Side-chain changes in a minibinder designed against an endonuclease

The target is an endonuclease, or possibly one domain of it.

Target sequence: MTRINCIPVQELSGPHLVAEYRELPRVFALAEKAAARGINAQPRAYTLGKGHLLFFYTRLDYLVRRHADLIEEMRRRGYKPTFTGIRREDFPAIPDDCWGSWEPTAEAQRLNRERIQERQQDAENKKATKL

Starting binder sequence: GSLSAEDRAELEAAKEELREILRRIKNPKYDLKAAFRRFRRRFAKFPILRRFARETEEYIGEEYEEYEEEGPEVLRELRETIAEQIESILN

Folding the sequences together gives this model.
Amino acid sequence: MTRINCIPVQELSGPHLVAEYRELPRVFALAEKAAARGINAQPRAYTLGKGHLLFFYTRLDYLVRRHADLIEEMRRRGYKPTFTGIRREDFPAIPDDCWGSWEPTAEAQRLNRERIQERQQDAENKKATKL
Amino acid sequence: GSLSAEDRAELEAAKEELREILRRIKNPKYDLKAAFRRFRRRFAKFPILRRFARETEEYIGEEYEEYEEEGPEVLRELRETIAEQIESILN
């Protein structure tokens, strides 16, 4: 499952950083297919459930920027990512109005941090009950 | 300098252990979480390596929980993500 975080990339653990870096580019092909059918019932705010990716199909410029941020953070940590960035010219069929910007809100970032903490807690709880 | 000859030898040993993990990571019977626990304990004097291993142990635990909901693709993606992280560190 493709997951797009919205907290600063510096806050991601190593595995989460690499996972998002690998998964984020998949959204562009999905957005192209969605635009061809007509984008409907798009959430108006960042959500982690139904519509998670749908929210981003008209915010592709944000995703280009985020992917560059992920690459830069990986390099800062001494990683050597092979992907150099997402190029808009590789997706000429995506309509211009899909390439919107977005600034994560405090509420979106809180939701994202809470989900990360919740997953960690659930894993710890299951570890404790497997005795 | 700030690193002794013994410290440099231990960092080379850490790279060798990461290569060994990378060789075994495709084997579904290989206990990847235990491998990173051993790595963290062995190289605990190096805070960066200790943090890397702890974060990876936590991520593995999170993804095993998601595996029960999403099926075997989660485990493949987990192993590929960790493999790419290791390869990026080694290269």

All structures here are computed, and every reported effect on binding is a computational prediction, not an experimental measurement.

The first candidate, E55Q, is disfavored by the calculation. In the starting binder, E55 on helix 3 rests against target S13 and hydrogen bonds to the backbone of target G14. With glutamine there, the complex cannot be modelled reliably. G14 begins a target helix, where an acidic group is often well received, so the lost charge may be responsible.

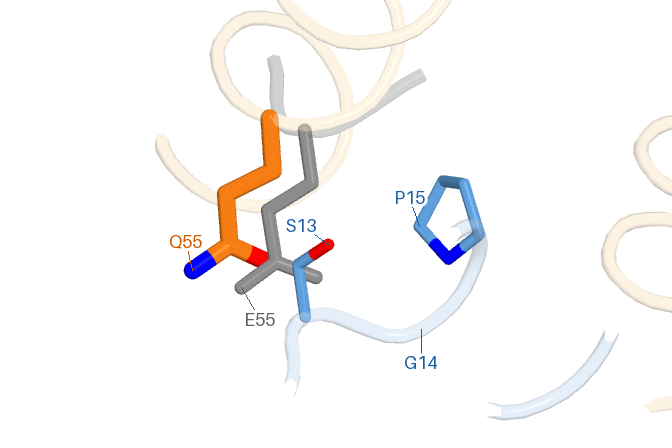
E55Q beside target S13, G14 and P15, with the old side chain in gray, the new one in orange and target residues in blue. Throughout, dashed lines are the polar contacts of just the one model drawn; the text follows the consensus of the predictions, so the two can differ.

Q85L is strongly favored and becomes the incumbent, the design on which further changes are made. On binder helix 4, Q85 lies against target P15, V18 and Y79 and hydrogen bonds to the tyrosine. Leucine gives up that bond, keeps these neighbors and also reaches target G14, while binder T81 gains a hydrogen bond to target R22. This largely nonpolar patch probably suits a hydrocarbon side chain better than an amide.

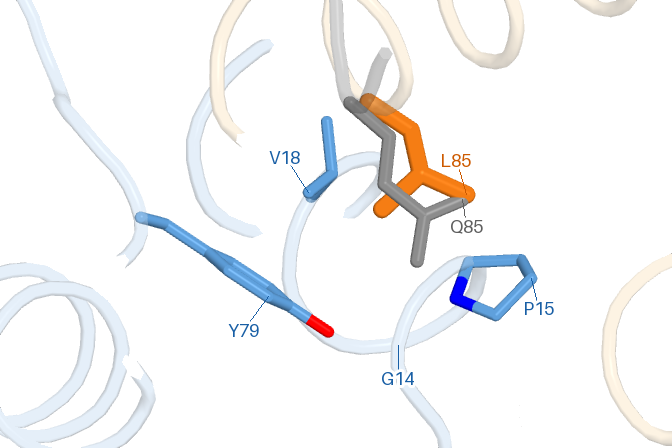
Q85L among target G14, P15, V18 and Y79.

E55D makes no appreciable difference and is not kept. The shorter aspartate still touches target S13 but loses the hydrogen bond to target G14, and binder E66 picks up contact with target M1. Taken with E55Q, this suggests that negative charge matters more here than that particular bond.

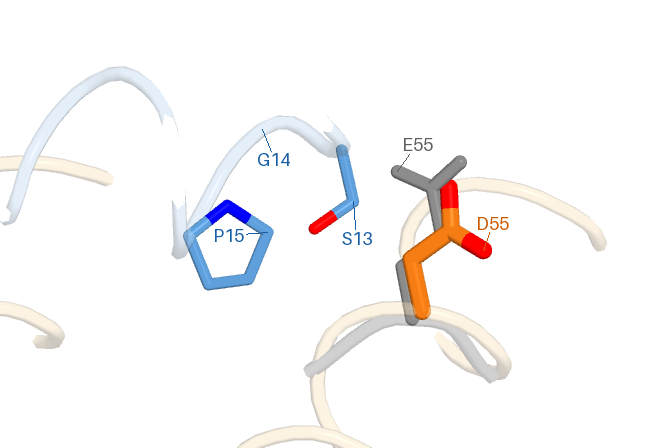
E55D near target S13, G14 and P15.

The calculation strongly disfavors T81D/N91D. Binder T81 sits against target V18 and A19. Aspartate loses V18 and turns the hydrogen bond with target R22 into a salt bridge, but brings its charge near target E23. At the binder's end, D91 trades packing on target K80 for a backbone hydrogen bond. Binder E84 also loses its salt bridge to R22, and binder E55 and E62 lose hydrogen bonds. Repulsion and competition for R22 are plausible causes, though the two changes are not separated.

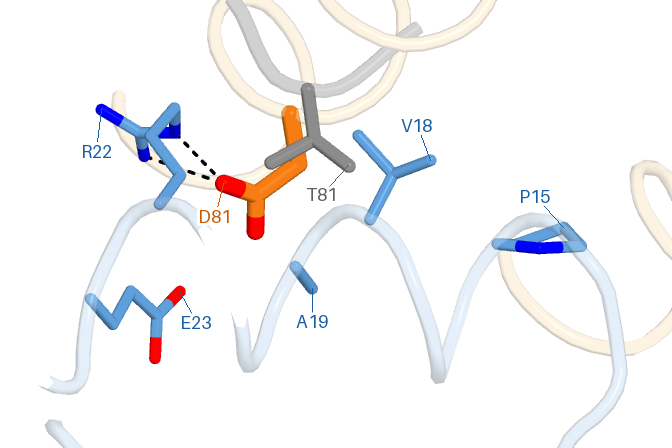
T81D with target V18, A19, R22 and E23.

T81I is also disfavored. Isoleucine preserves the packing on target V18 and A19 but has no hydroxyl to offer target R22. The site borders both nonpolar and charged groups, and may prefer threonine's combination of small size and partial polarity.

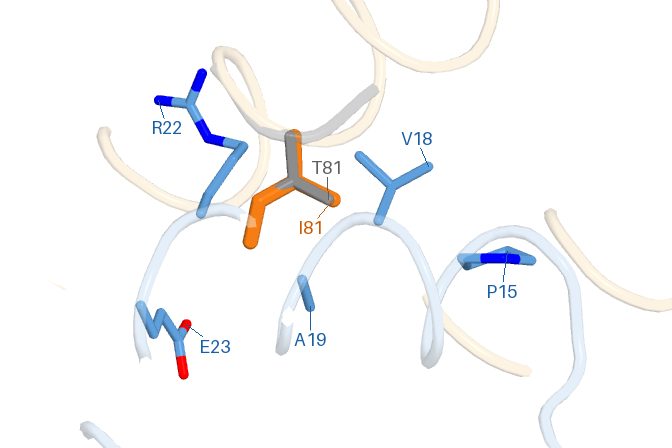
T81I with target V18, A19, R22 and E23.

With E68A, the calculation is essentially unmoved, and the incumbent stays. Binder E68 on helix 3 only grazes target K126 in this model, and alanine makes no lasting contact. Binder E62 loses a backbone hydrogen bond to target R119 without evident cost.

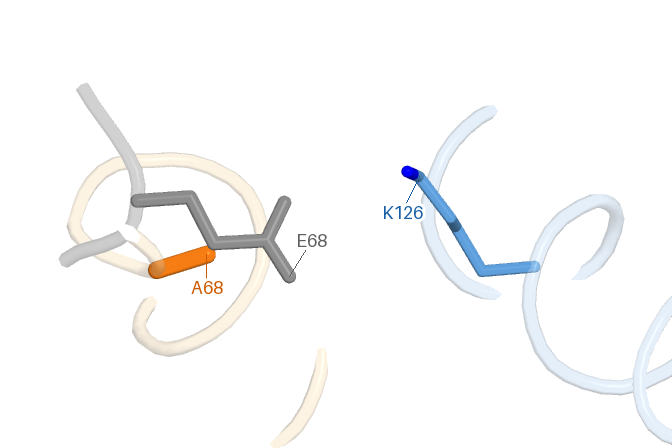
E68A near target K126.

E77T/L85W is heavily disfavored. Binder E77 forms salt bridges with target R22 and R26, despite lying near target E23, and binder L85 occupies the patch around target P15, V18 and Y79. The candidate yields no dependable binding geometry. Threonine removes the charge that pairs with the arginines, and tryptophan may be too bulky for the patch, so either could be responsible.

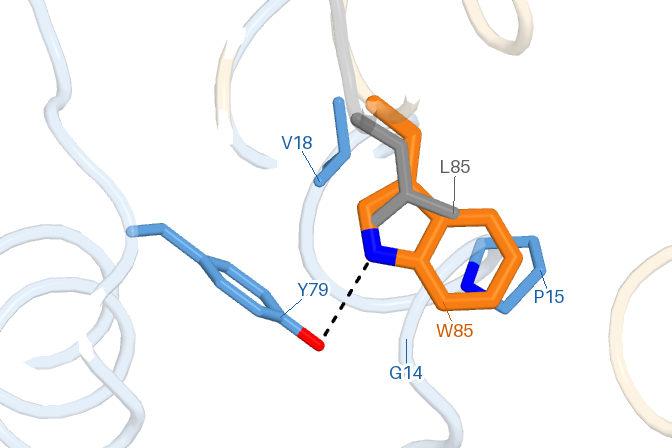
L85W against target G14, P15, V18 and Y79.

N91A is neither favored nor disfavored, and is set aside. Alanine touches target K80 as asparagine does, so the amide on the binder's last residue seems dispensable. Elsewhere, binder E65 loses its salt bridge to target K126 and sits near the like charge of target D122, with no net effect.

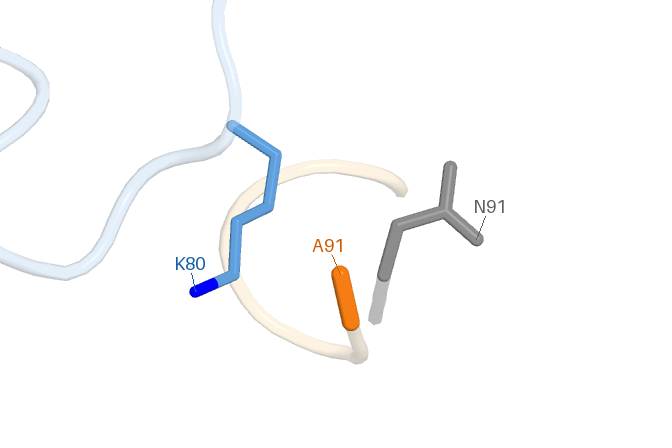
N91A beside target K80.

The calculation favors S88L, which joins Q85L in the incumbent. Near the end of binder helix 4, S88 touches target Y79 and shares a backbone hydrogen bond with target K80. Leucine loses that bond but contacts both Y79 and target V18. Extending the nonpolar surface a turn beyond binder L85 appears to outweigh this loss, along with those of the contacts from binder E65 to target K126 and binder N91 to K80.

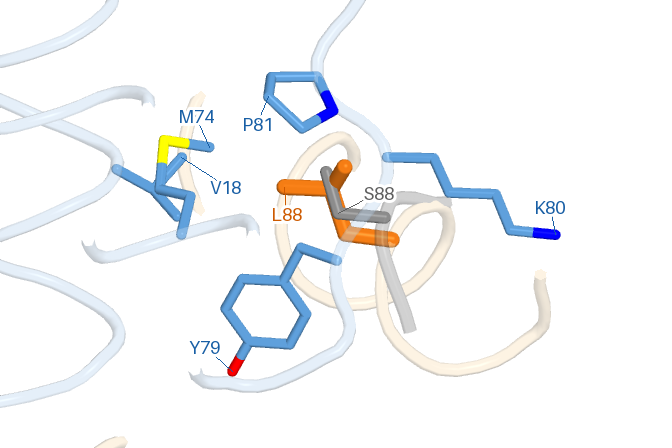
S88L with target V18, M74, Y79, K80 and P81.

E68A, tried on this new incumbent, again comes out level and is not adopted. This time binder E68 has a salt bridge with target K126, which alanine abolishes. Such pairs often contribute little when water competes for both charges, and that may be the case here.

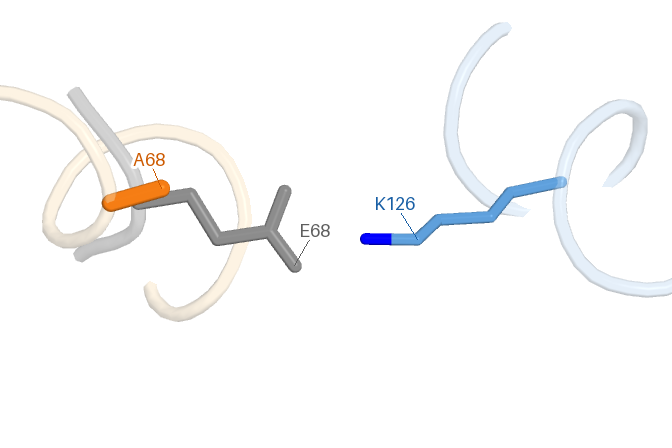
E68A and target K126.

E80I/L85K is strongly disfavored. In the incumbent, binder E80 pairs with target R22, and binder L85 covers target P15 and V18. No trustworthy pose emerges for the candidate. Placing a charged lysine on a nonpolar patch is a likely penalty, although the salt bridge is removed at the same time.

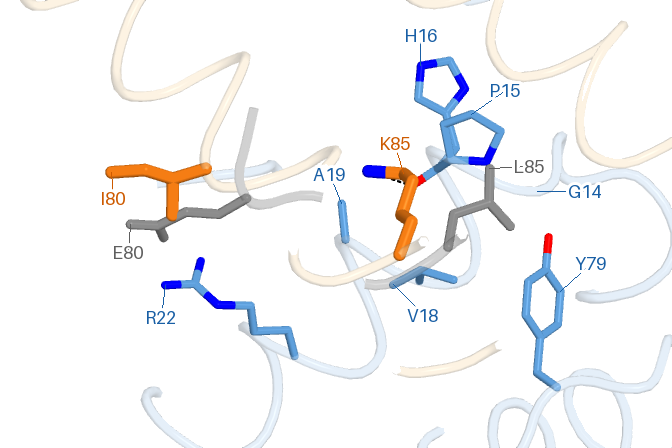
L85K and E80I with target P15, V18, R22 and Y79.

E84G on its own is sharply disfavored by the calculation. Binder E84 lies along target V18 and R22 and forms a salt bridge with the arginine, whereas glycine hardly reaches either. Binder E77 and E80 lose their bridges to R22 as well, and on helix 3 binder E69 replaces E66 as a partner of target R119. E84 may hold R22 in place for the neighboring acids, but glycine's tendency to weaken helices could also contribute.

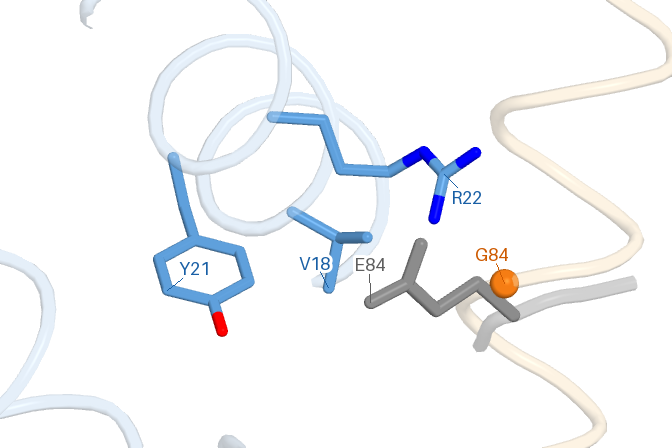
E84G facing target V18, Y21 and R22.

E65V/E66L is favored, and both changes pass into the incumbent. Binder E65 makes only glancing contact with target D122, A123 and K126, while valine settles against D122 and A123. At the next position, leucine exchanges a salt bridge with target R119 for packing on target M1. Added nonpolar contact and removal of an acid near D122 could both help, and neither change can be credited alone.

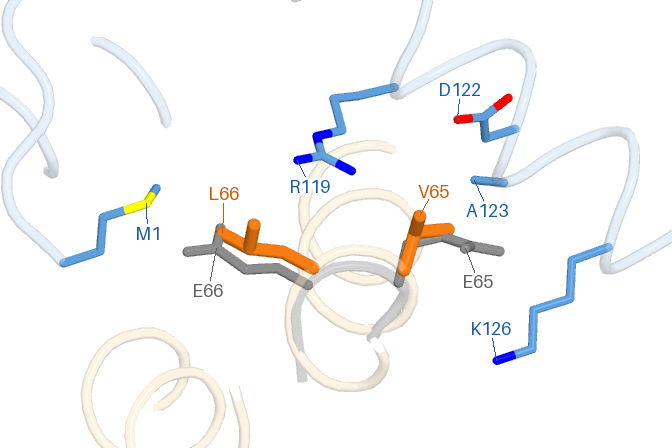
E65V and E66L with target M1, R119, D122, A123 and K126.

The calculation weighs heavily against E58Y/E62F. Position 58 on binder helix 3 only brushes target Q120, as either glutamate or tyrosine. Binder E62 hydrogen bonds to target H16 and Q120 and lies against target R119. Phenylalanine touches all three but cannot make those bonds, and a new contact between binder L66 and R119 does not compensate. The lost polar pairing is the likelier cause, though E62F is not tested alone.

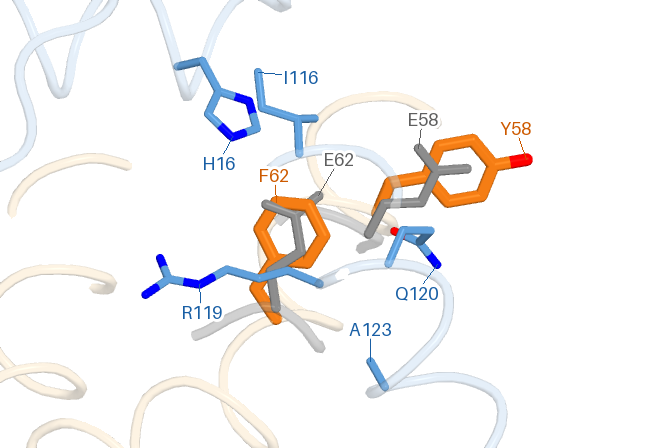
E62F and E58Y near target H16, R119, Q120 and A123.

E80A has a negligible effect and is not carried forward. Alanine drops the salt bridge to target R22, and binder T81 loses its hydrogen bond to the same arginine. Binder E77 and E84 still pair with R22, which may make E80 redundant. The result points toward lysine as the main problem in E80I/L85K, and suggests that the penalty for T81I involves bulk as well as a missing bond.

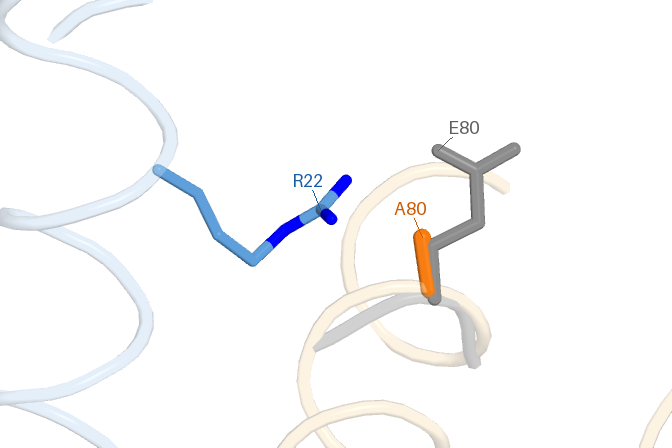
E80A beside target R22.

E55Y/E84M is disfavored by a wide margin, and its placement on the target is uncertain. It removes the acid that binder E55 presents to target G14 and the salt bridge from binder E84 to target R22. Uncharged replacements at each position have already fared poorly, but the share of each change here is unknown.

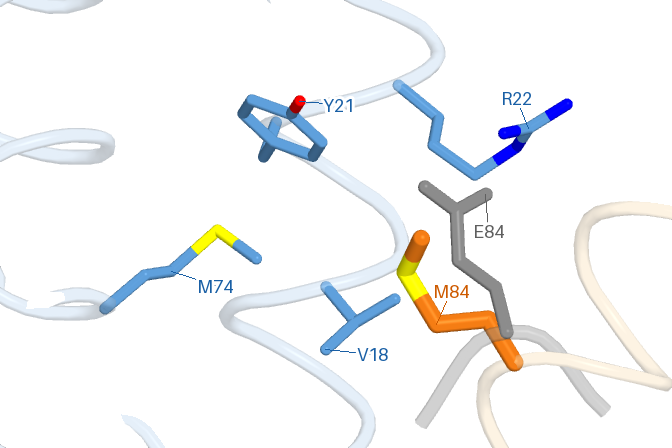
E84M with target V18, Y21, R22 and M74.

L78M is favored by the calculation and enters the incumbent. Neither leucine nor methionine at this position on binder helix 4 has a persistent contact with the target, and the only difference noted at the interface is that binder L88 no longer touches target V18. The contacts do not explain the gain, which might arise from packing within the binder.

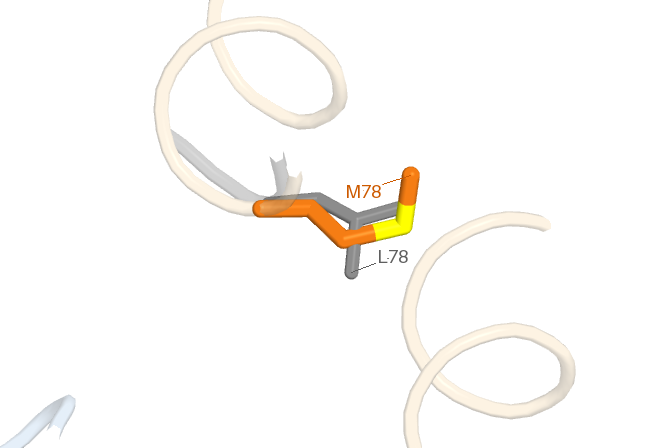
L78M, with no target residue close enough to be drawn.

The pair E68R/L85A is disfavored. Arginine still touches target K126 but replaces a salt bridge with like charges. Alanine keeps only target V18, giving up the contacts of binder L85 with target G14, P15 and Y79. Binder L88 regains V18 and its backbone bond to target K80, while binder R51 comes near the like-charged target R77. Both an underfilled patch and repulsion could contribute.

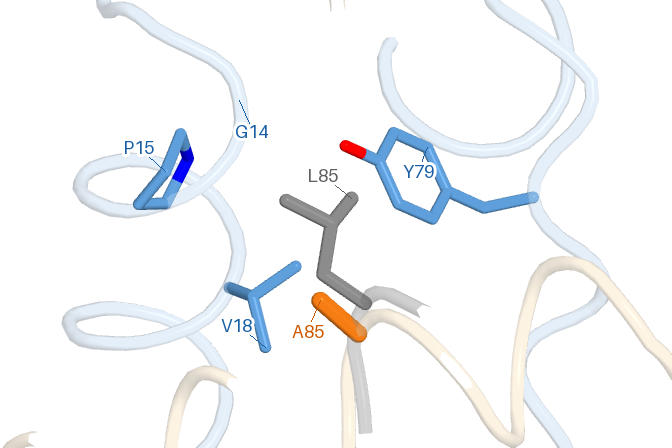
L85A with target G14, P15, V18 and Y79.

L88V leaves the calculated outcome about where it was, so leucine stays. Where binder L88 touches only target Y79, valine also reaches target M74, K80 and P81 and forms a backbone hydrogen bond with K80. Binder N91 engages K80 too, while binder E70 leaves target M1. The wider contact brings no predicted advantage, suggesting that either aliphatic side chain serves.

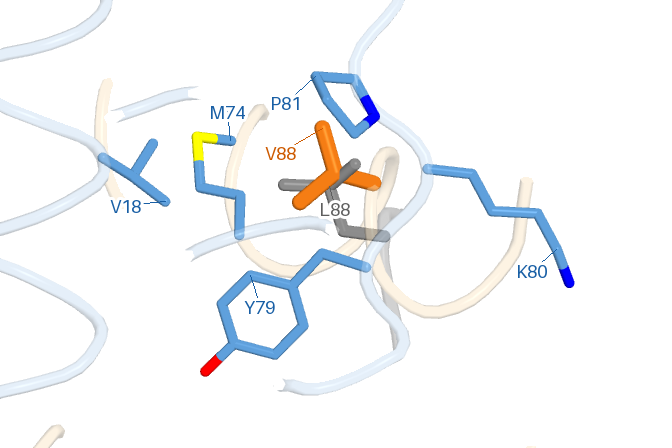
L88V with target V18, M74, Y79, K80 and P81.

The best design overall is the remaining incumbent, E65V/E66L/L78M/Q85L/S88L. The calculation strongly favors it over the starting binder and models its interface with confidence.

Final binder sequence: GSLSAEDRAELEAAKEELREILRRIKNPKYDLKAAFRRFRRRFAKFPILRRFARETEEYIGEEYVLYEEEGPEVLREMRETIAELIELILN

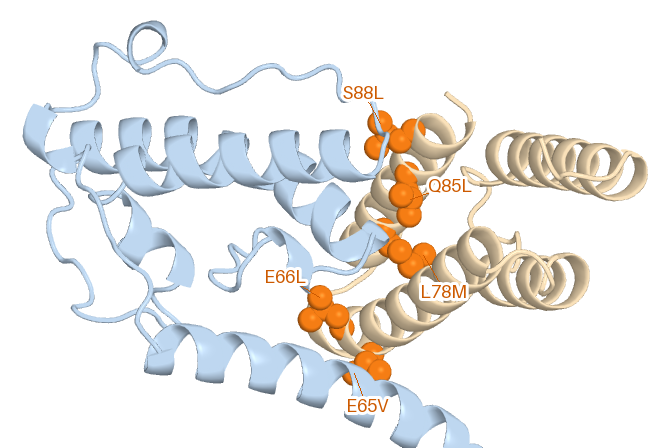
The final complex, with the target in pale blue, the binder in pale orange and side chains that differ from the start as orange spheres.

Against this target, the predictions favor a binder that covers the patch at target G14, P15, V18 and Y79 with medium-sized aliphatic side chains. Leucine at binder position 85 gives the largest gain of any single change, and leucine or valine suits position 88. Candidates with tryptophan, lysine or alanine at 85 all fare worse, though each carries a second change. The calculation also prefers the V65/L66 pair, facing target A123 and M1, and methionine at 78, for reasons that remain unclear.

Around this patch, the predictions favor keeping specific polar groups on the binder: an acid at 55 near target S13 and G14, glutamate at 84 against target R22, and threonine at 81 beside target V18 and A19. Binder E62, by target H16 and Q120, and binder E77, by target R22 and R26, also look worth keeping, on the weaker evidence of paired changes. Binder positions 68, 80 and 91 tolerate alanine, so not every salt bridge is needed. The changes to avoid, by these predictions, are removing the charge at 55 or 84, enlarging or charging 81, and making 85 charged, very large or very small.